Biochemist: The target is acetone carboxylase from Actinomycetes, possibly a single domain of it: MPACQTRPVSDRESPAICAAKGCRAAAIWAVVWNNPKLHAPDREKVWVACDEHKQPLADHLAVRSFLKRVEPLRAAD

The starting binder is an antibody Fv: VH: QVQLVQSGAEVKKPGSSVKVSCKASGGTFEDTMTHWVRQAPGQGLEWIGRIIPEDSDTNYNQKFKGRATITADKSTSTAYMELSSLRSEDTAVYYCAREDFDLGDPYEYWGQGTLVTVSS VL: QIQLTQSPSSLSASVGDRVTITCSASSSIKVLYWYQQKPGKAPKAWIYYNKFLDSGVPSRFSGSGSGTDYTLTISSLQPEDFATYYCQQLSSSPDTFGGGTKVEIK

A model of the two together, with the target as the first chain:
């Protein structure tokens, strides 16, 4: 079988990279937040995170009362 | 890269006030905080308070409430800390530090420090 | 207000020694950071969220702990590790720092 010569897919199809400083792991979580002093309550900002960093990033935001929720980045069925 | 440059050293008499500036270059102000921390000679670090420059929201260590005032000027990217009714025990190096939530790191950037000496 | 008690306040050790610094909180916390400060310089972020090394921090450093008891460990002390190390909690206002641990190289 000939080797598949797939070029890198578009940025839309590339795995997101964990937002933690210096982390290169694929992100699988969405850490959803806002700053209630600046943002309307329905405005949602998202940090993407790997398994290892989802809780540290969430806790960092929660200390400042910015955290809304943590959920799977690609919520499937 | 964010750089924080503070105003120069000051010598003050007891009972007076001091205002230290901290000018930021680089970065954005959305989702940032500027903290003020002091260190007396040979001593540890003591948090004074912080400001969110975008909305001027402040929070103070109760030890300094009534004496410390933290402000910011977004147009010049500069934060200020004013300490009134100075005493000799207020002699310290005063630091500003910046927390950028977009980067996920607390206190990632520090100013060079401003020595404030309170002497009679 | 949460008080952080660091131990020891100072220590002297030889190059290659294993060094352990402790930080004890007066009540349970979730988020603890460590800073390194060299004489005449501002503190530098060193370890965040109990155990993750900041960028550029050598792998001989590690952090651990939960609840009230936290440690910073240097597995093989090097001459450039001479500094004072501070812990910091962010779980409750006001932000508080430990009293510091000064590490001196023999």

What does the site look like?

Structural biologist: It combines a helical stretch carrying H60 and R64, strands carrying W33, K45 and W47, and loops carrying K21, K37, L38 and F66. Acidic heavy-chain residues meet the positive charges, while HC F101 lies against the aromatic groups. HC and LC mark the binder's heavy and light chains, each numbered sequentially, and unprefixed residues belong to the target. All structures and outcomes here are computed, with nothing measured in a lab.

Biochemist: Call the best design so far the parent, and compare each mutant with it. How does HC D57W fare?

Structural biologist: It scores below the parent. HC D57, in CDR-H2, rests against K37 and forms a salt bridge with it. Tryptophan cannot supply that charge, which may explain the drop, but the mutant's modelled pose is too uncertain to say where the ring goes.

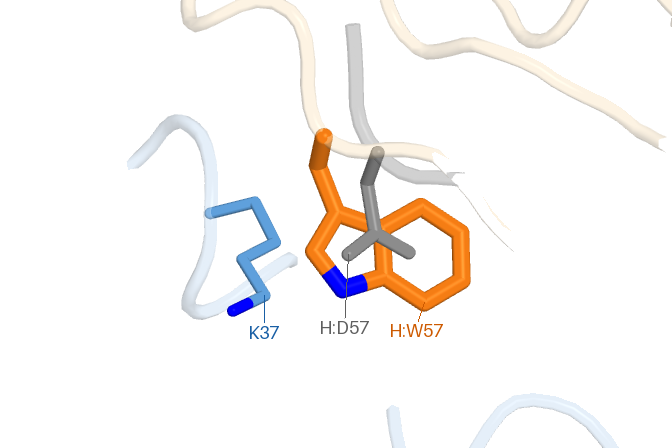
HC D57W beside K37, with the old side chain in gray, the new one in orange and the target in blue. Each close-up shows one of several predicted models, with close polar atoms joined by dashes; some don't hold up in repeat predictions, and the text doesn't count them.

Biochemist: What about HC E108D, in CDR-H3?

Structural biologist: This mutant comes out ahead in the prediction and becomes the parent. The shorter acid keeps the salt bridge to K21 and now also packs against that lysine. Elsewhere, HC D102 meets W47 while HC F101 loses touch with R64, so the benefit may come from how the whole loop settles.

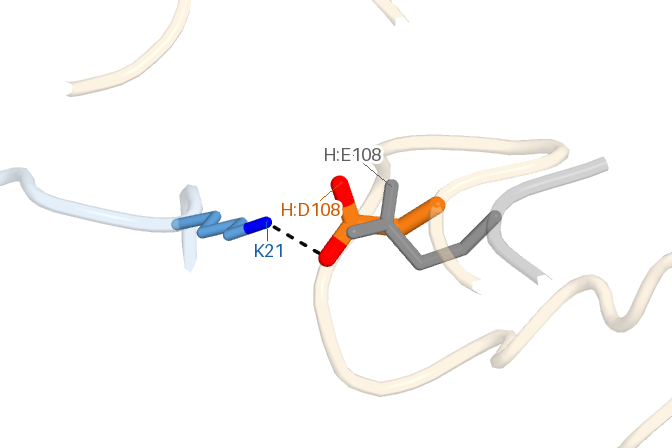
HC E108D shown with K21.

Biochemist: And HC P106D, in the same loop?

Structural biologist: The edit is expected to reduce affinity. Proline lies against H60, and aspartate keeps that contact while adding a hydrogen bond. However, HC D102 leaves W47, and LC Y48 loses its hydrogen bond to H53. Proline's rigidity may be worth more than the new bond.

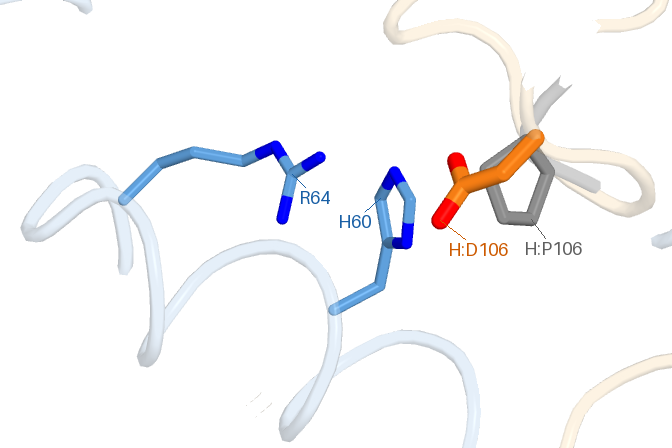
HC P106D with H60 and R64.

Biochemist: What happens with HC F29S and HC D55S together?

Structural biologist: The mutant scores far above the parent, and both edits carry forward. In CDR-H2, HC S55 trades the aspartate's hydrogen bond to N35 for one to the K37 backbone, staying against L38. HC position 29 has no stable target contact before or after, but its CDR-H1 neighbours gain some: HC E30 and HC D31 hydrogen-bond to H39, and HC M33 reaches F66. Both loops may sit better, though neither edit can take the credit alone.

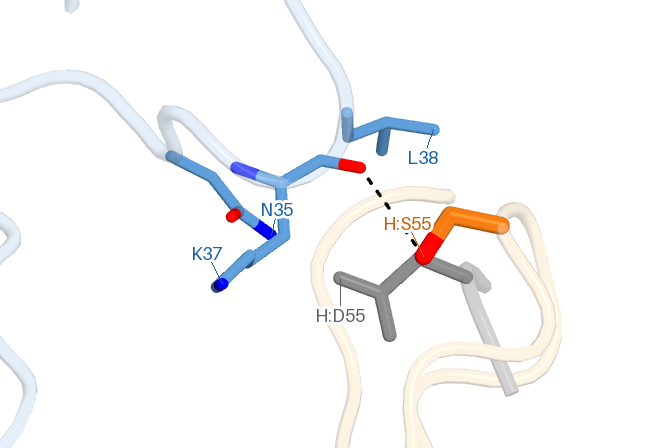
HC D55S among N35, K37 and L38.

Biochemist: How about HC D57Q with HC F101Y?

Structural biologist: That pair is predicted to bind far more weakly. Glutamine still touches K37 but loses the salt bridge, and the bond from HC S55 to the K37 backbone goes too. Tyrosine preserves the phenylalanine's contacts and adds a hydrogen bond to R64. This makes the lost charge the likelier cause, although a cost from the tyrosine cannot be excluded.

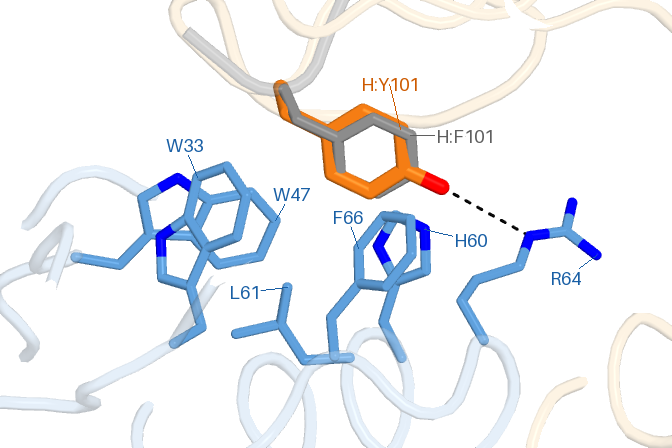
HC F101Y with W33, W47, H60, L61, R64 and F66.

Biochemist: What does HC D105S do?

Structural biologist: It falls far behind in the prediction. In the parent, this CDR-H3 aspartate only grazes K21, and serine makes no lasting contact. LC Y49 also shifts from L57 and H60 toward D59. The direct contacts hardly explain so large a drop; perhaps the aspartate supports the loop's shape or attracts the basic surface from a distance.

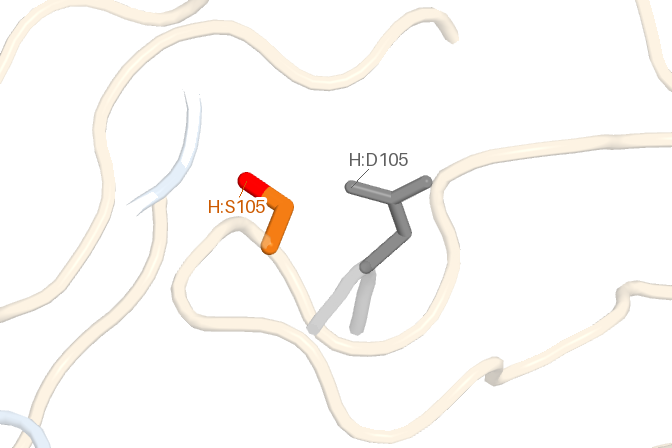
HC D105S, with the old binder laid onto the new pose and no target residue close enough to draw.

Biochemist: And HC S56G, in CDR-H2?

Structural biologist: It scores about level with the parent, which stays. Neither residue holds a contact with the target, and the loss of packing between HC M33 and R64 has no evident cost.

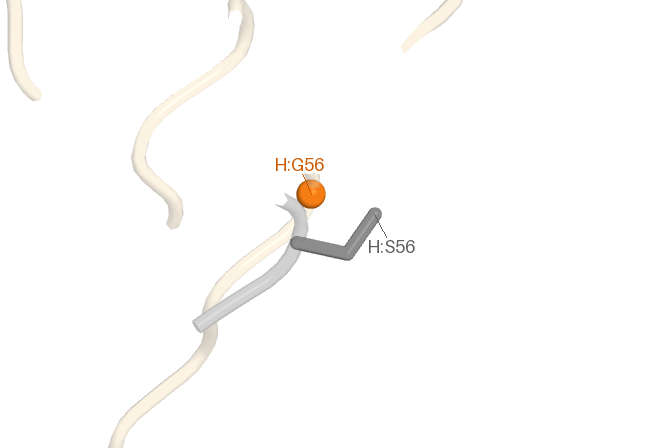
HC S56G, with no target residue near enough to show.

Biochemist: What comes of HC D108N?

Structural biologist: Predicted affinity is essentially unchanged, so the aspartate stays. Asparagine gives up both the packing and the salt bridge with K21, while HC E30 gains packing on H39. That cautions against crediting the K21 contact for aspartate's advantage over glutamate. The shorter length, which asparagine shares, may matter more than charge.

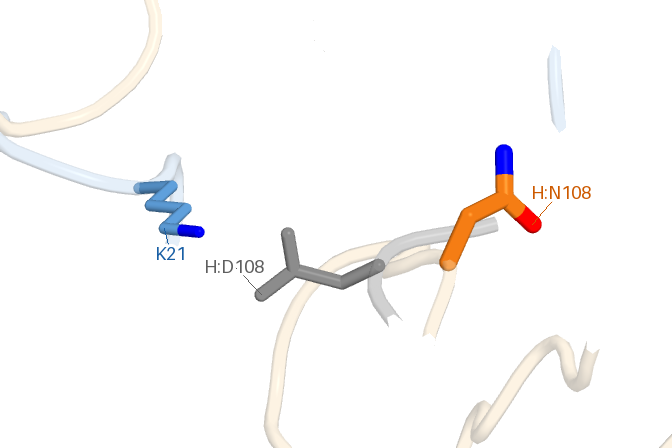
HC D108N shown with K21.

Biochemist: How does HC D31V compare, in CDR-H1?

Structural biologist: It scores below the parent. The aspartate lies against W33, hydrogen-bonds to N35 and H39, and pairs with the charge of K45. Valine touches W33, K45 and F66 but can make none of those polar bonds. Added hydrophobic contact seems a poor substitute for that network.

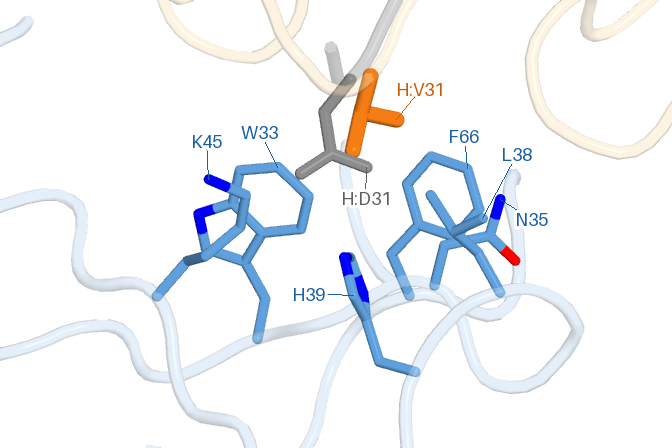
HC D31V with W33, N35, L38, H39, K45 and F66.

Biochemist: What about HC F101L, in CDR-H3?

Structural biologist: Weaker binding is predicted. The phenylalanine spans a pocket from W33, W47 and F66 across to H60, L61 and R64 on the helix. Leucine keeps the first group and the backbone hydrogen bond to W47, but loses the helix. The broad ring is probably what bridges the two sides.

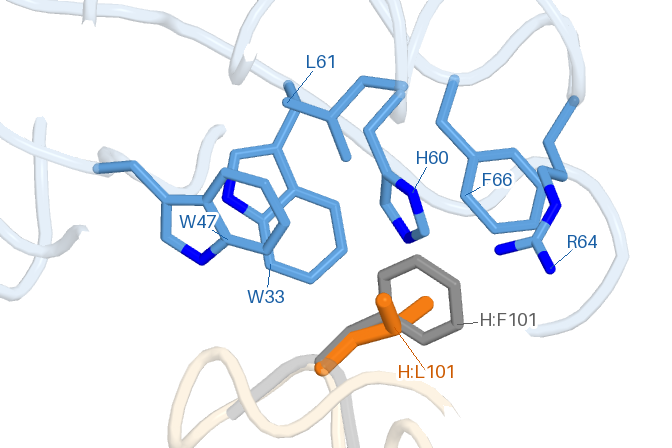
HC F101L amid W33, W47, H60, L61, R64 and F66.

Biochemist: And HC D31S?

Structural biologist: This mutant comes out behind in the prediction. Serine stays against W33 but loses the bonds to N35, H39 and K45. Taken with valine, it suggests that the position needs a carboxylate's reach and charge, and that polarity alone is insufficient.

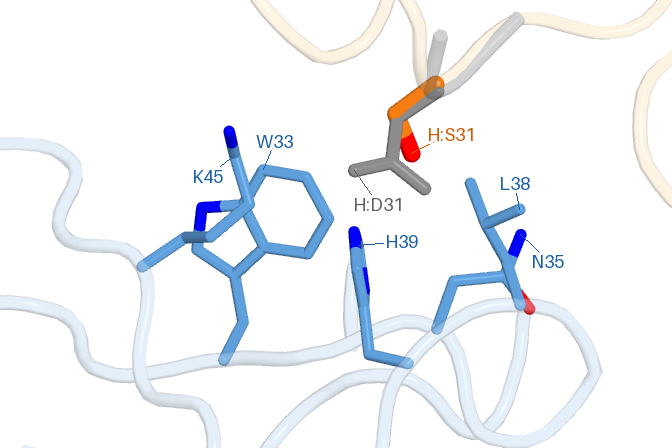
HC D31S with W33, N35, L38, H39 and K45.

Biochemist: What is the effect of HC Y107F?

Structural biologist: The mutant scores much like the parent and is not kept. Either ring only brushes R64 from this CDR-H3 position, so the hydroxyl appears dispensable, even though HC E30 loses its hydrogen bond to H39 and HC M33 leaves R64.

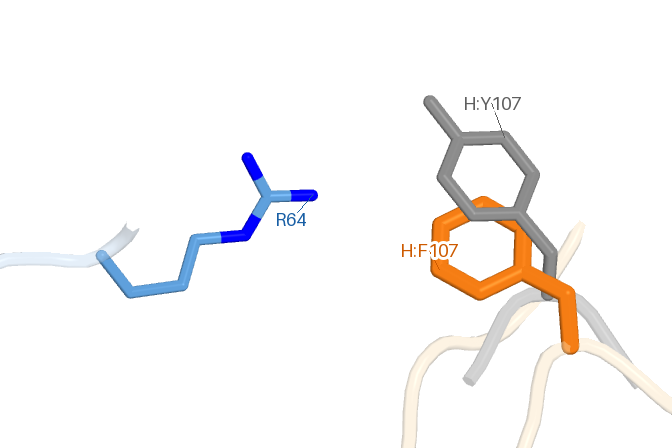
HC Y107F near R64.

Biochemist: How do HC D57G and LC L90Y fare together?

Structural biologist: They are expected to reduce affinity sharply. Glycine abandons K37, and HC S55 loses its bond to that residue's backbone. In CDR-L3, tyrosine turns leucine's glancing contacts with H60, V63 and R64 into real packing, plus a hydrogen bond to H60. The loss at K37 plausibly dominates, but the tyrosine's own effect is unknown.

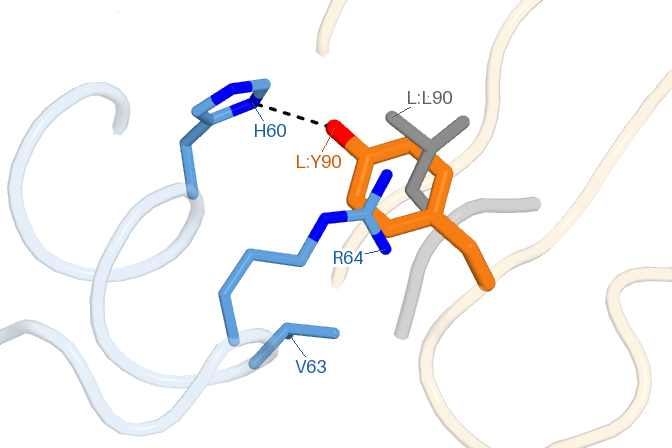
LC L90Y with H60, V63 and R64.

Biochemist: And HC D57Y by itself?

Structural biologist: It scores far below the parent. Tyrosine lies against K37 without the salt bridge, and LC Y49 loses packing on H60. Every replacement of HC D57 removes the charge, and each of those mutants falls behind, which points to the ion pair as the important feature.

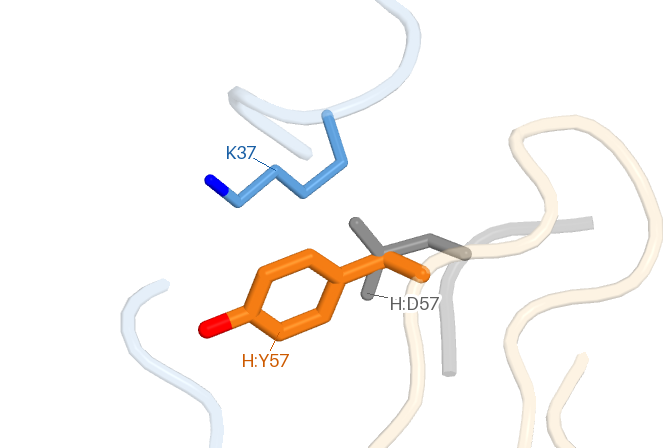
HC D57Y beside K37.

Biochemist: What does LC S91F do, in CDR-L3?

Structural biologist: It is predicted to bind more weakly. Like serine, phenylalanine only skims V63. Around H60, HC F101 loses its packing and LC Y49 its hydrogen bond, while LC Y33 gains a bond. The added bulk may disturb its neighbours without finding a useful contact itself.

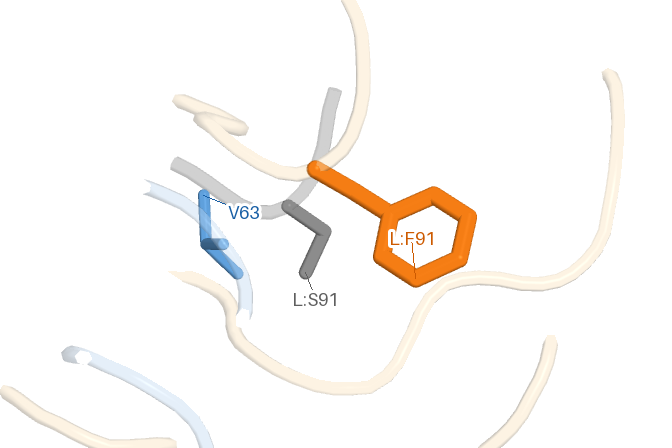
LC S91F near V63.

Biochemist: What about LC N50A, in CDR-L2?

Structural biologist: The edit is expected to enhance affinity, and this mutant becomes the parent. Neither asparagine nor alanine steadily touches the target. The only gain is HC E30 packing against H39, over on the heavy chain, so the contacts leave this result unexplained.

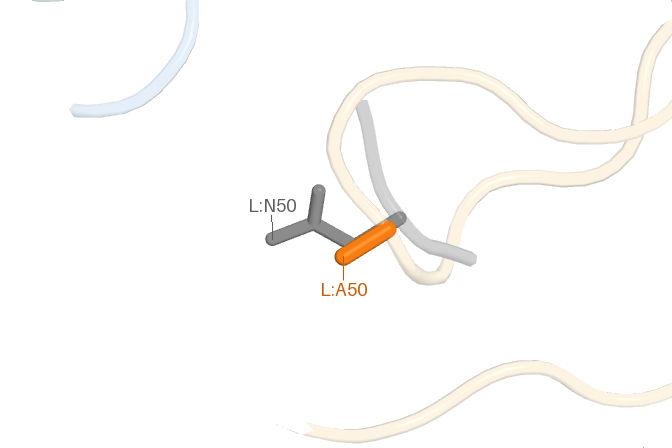
LC N50A, with no target residue within drawing range.

Biochemist: And HC G104P combined with HC Y107F?

Structural biologist: They come out about even with the parent in the prediction, and neither is kept. In CDR-H3, glycine scarcely reaches W47, whereas proline packs against A19, W47 and L57. HC F107 loses the tyrosine's faint touch on R64. Meanwhile, HC E30 loses packing on L38 and H39, and HC D31 its bond to N35, so gains in one loop may cancel losses in another.

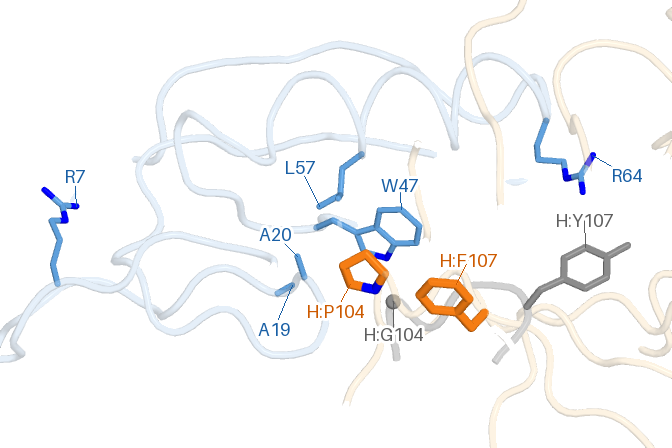
HC G104P and HC Y107F with R7, A19, A20, W47, L57 and R64.

Biochemist: Which design is best overall?

Structural biologist: The one carrying HC F29S, HC D55S, HC E108D and LC N50A. It scores far above the start, and its interface is confidently predicted. Its sequence is: VH: QVQLVQSGAEVKKPGSSVKVSCKASGGTSEDTMTHWVRQAPGQGLEWIGRIIPESSDTNYNQKFKGRATITADKSTSTAYMELSSLRSEDTAVYYCAREDFDLGDPYDYWGQGTLVTVSS VL: QIQLTQSPSSLSASVGDRVTITCSASSSIKVLYWYQQKPGKAPKAWIYYAKFLDSGVPSRFSGSGSGTDYTLTISSLQPEDFATYYCQQLSSSPDTFGGGTKVEIK

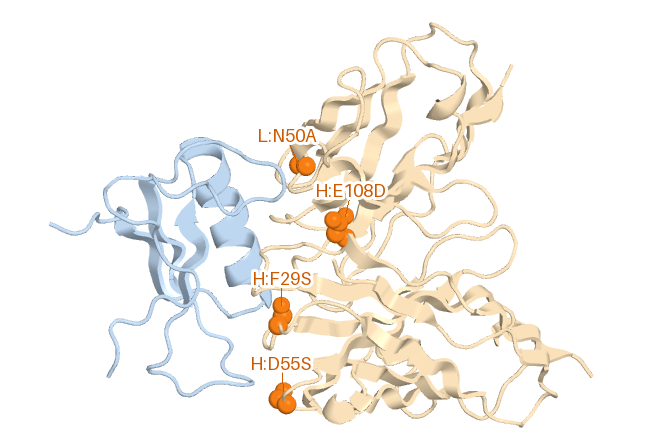
The final complex, with the target in pale blue, the binder in pale orange and side chains that differ from the start as orange spheres.

Biochemist: What does this target want from a binder?

Structural biologist: The predictions favor well-placed acids around an aromatic anchor. HC D57 pairs with K37, HC D31 links N35, H39 and K45, and the ring of HC F101 spans the pocket between strands and helix. HC E30 and HC E99 also form modelled salt bridges, though no mutant tests them. In CDR-H3, the predictions prefer keeping HC D105 and HC P106, with aspartate or asparagine at HC position 108. They also favor serines at HC positions 29 and 55, taken as a pair, and alanine at LC position 50.

They argue against removing the charge of HC D31, HC D57 or HC D105, shrinking HC F101 to leucine, or putting a bulky ring at LC position 91. New contacts alone are a poor guide, since several mutants gain them and still score below the parent.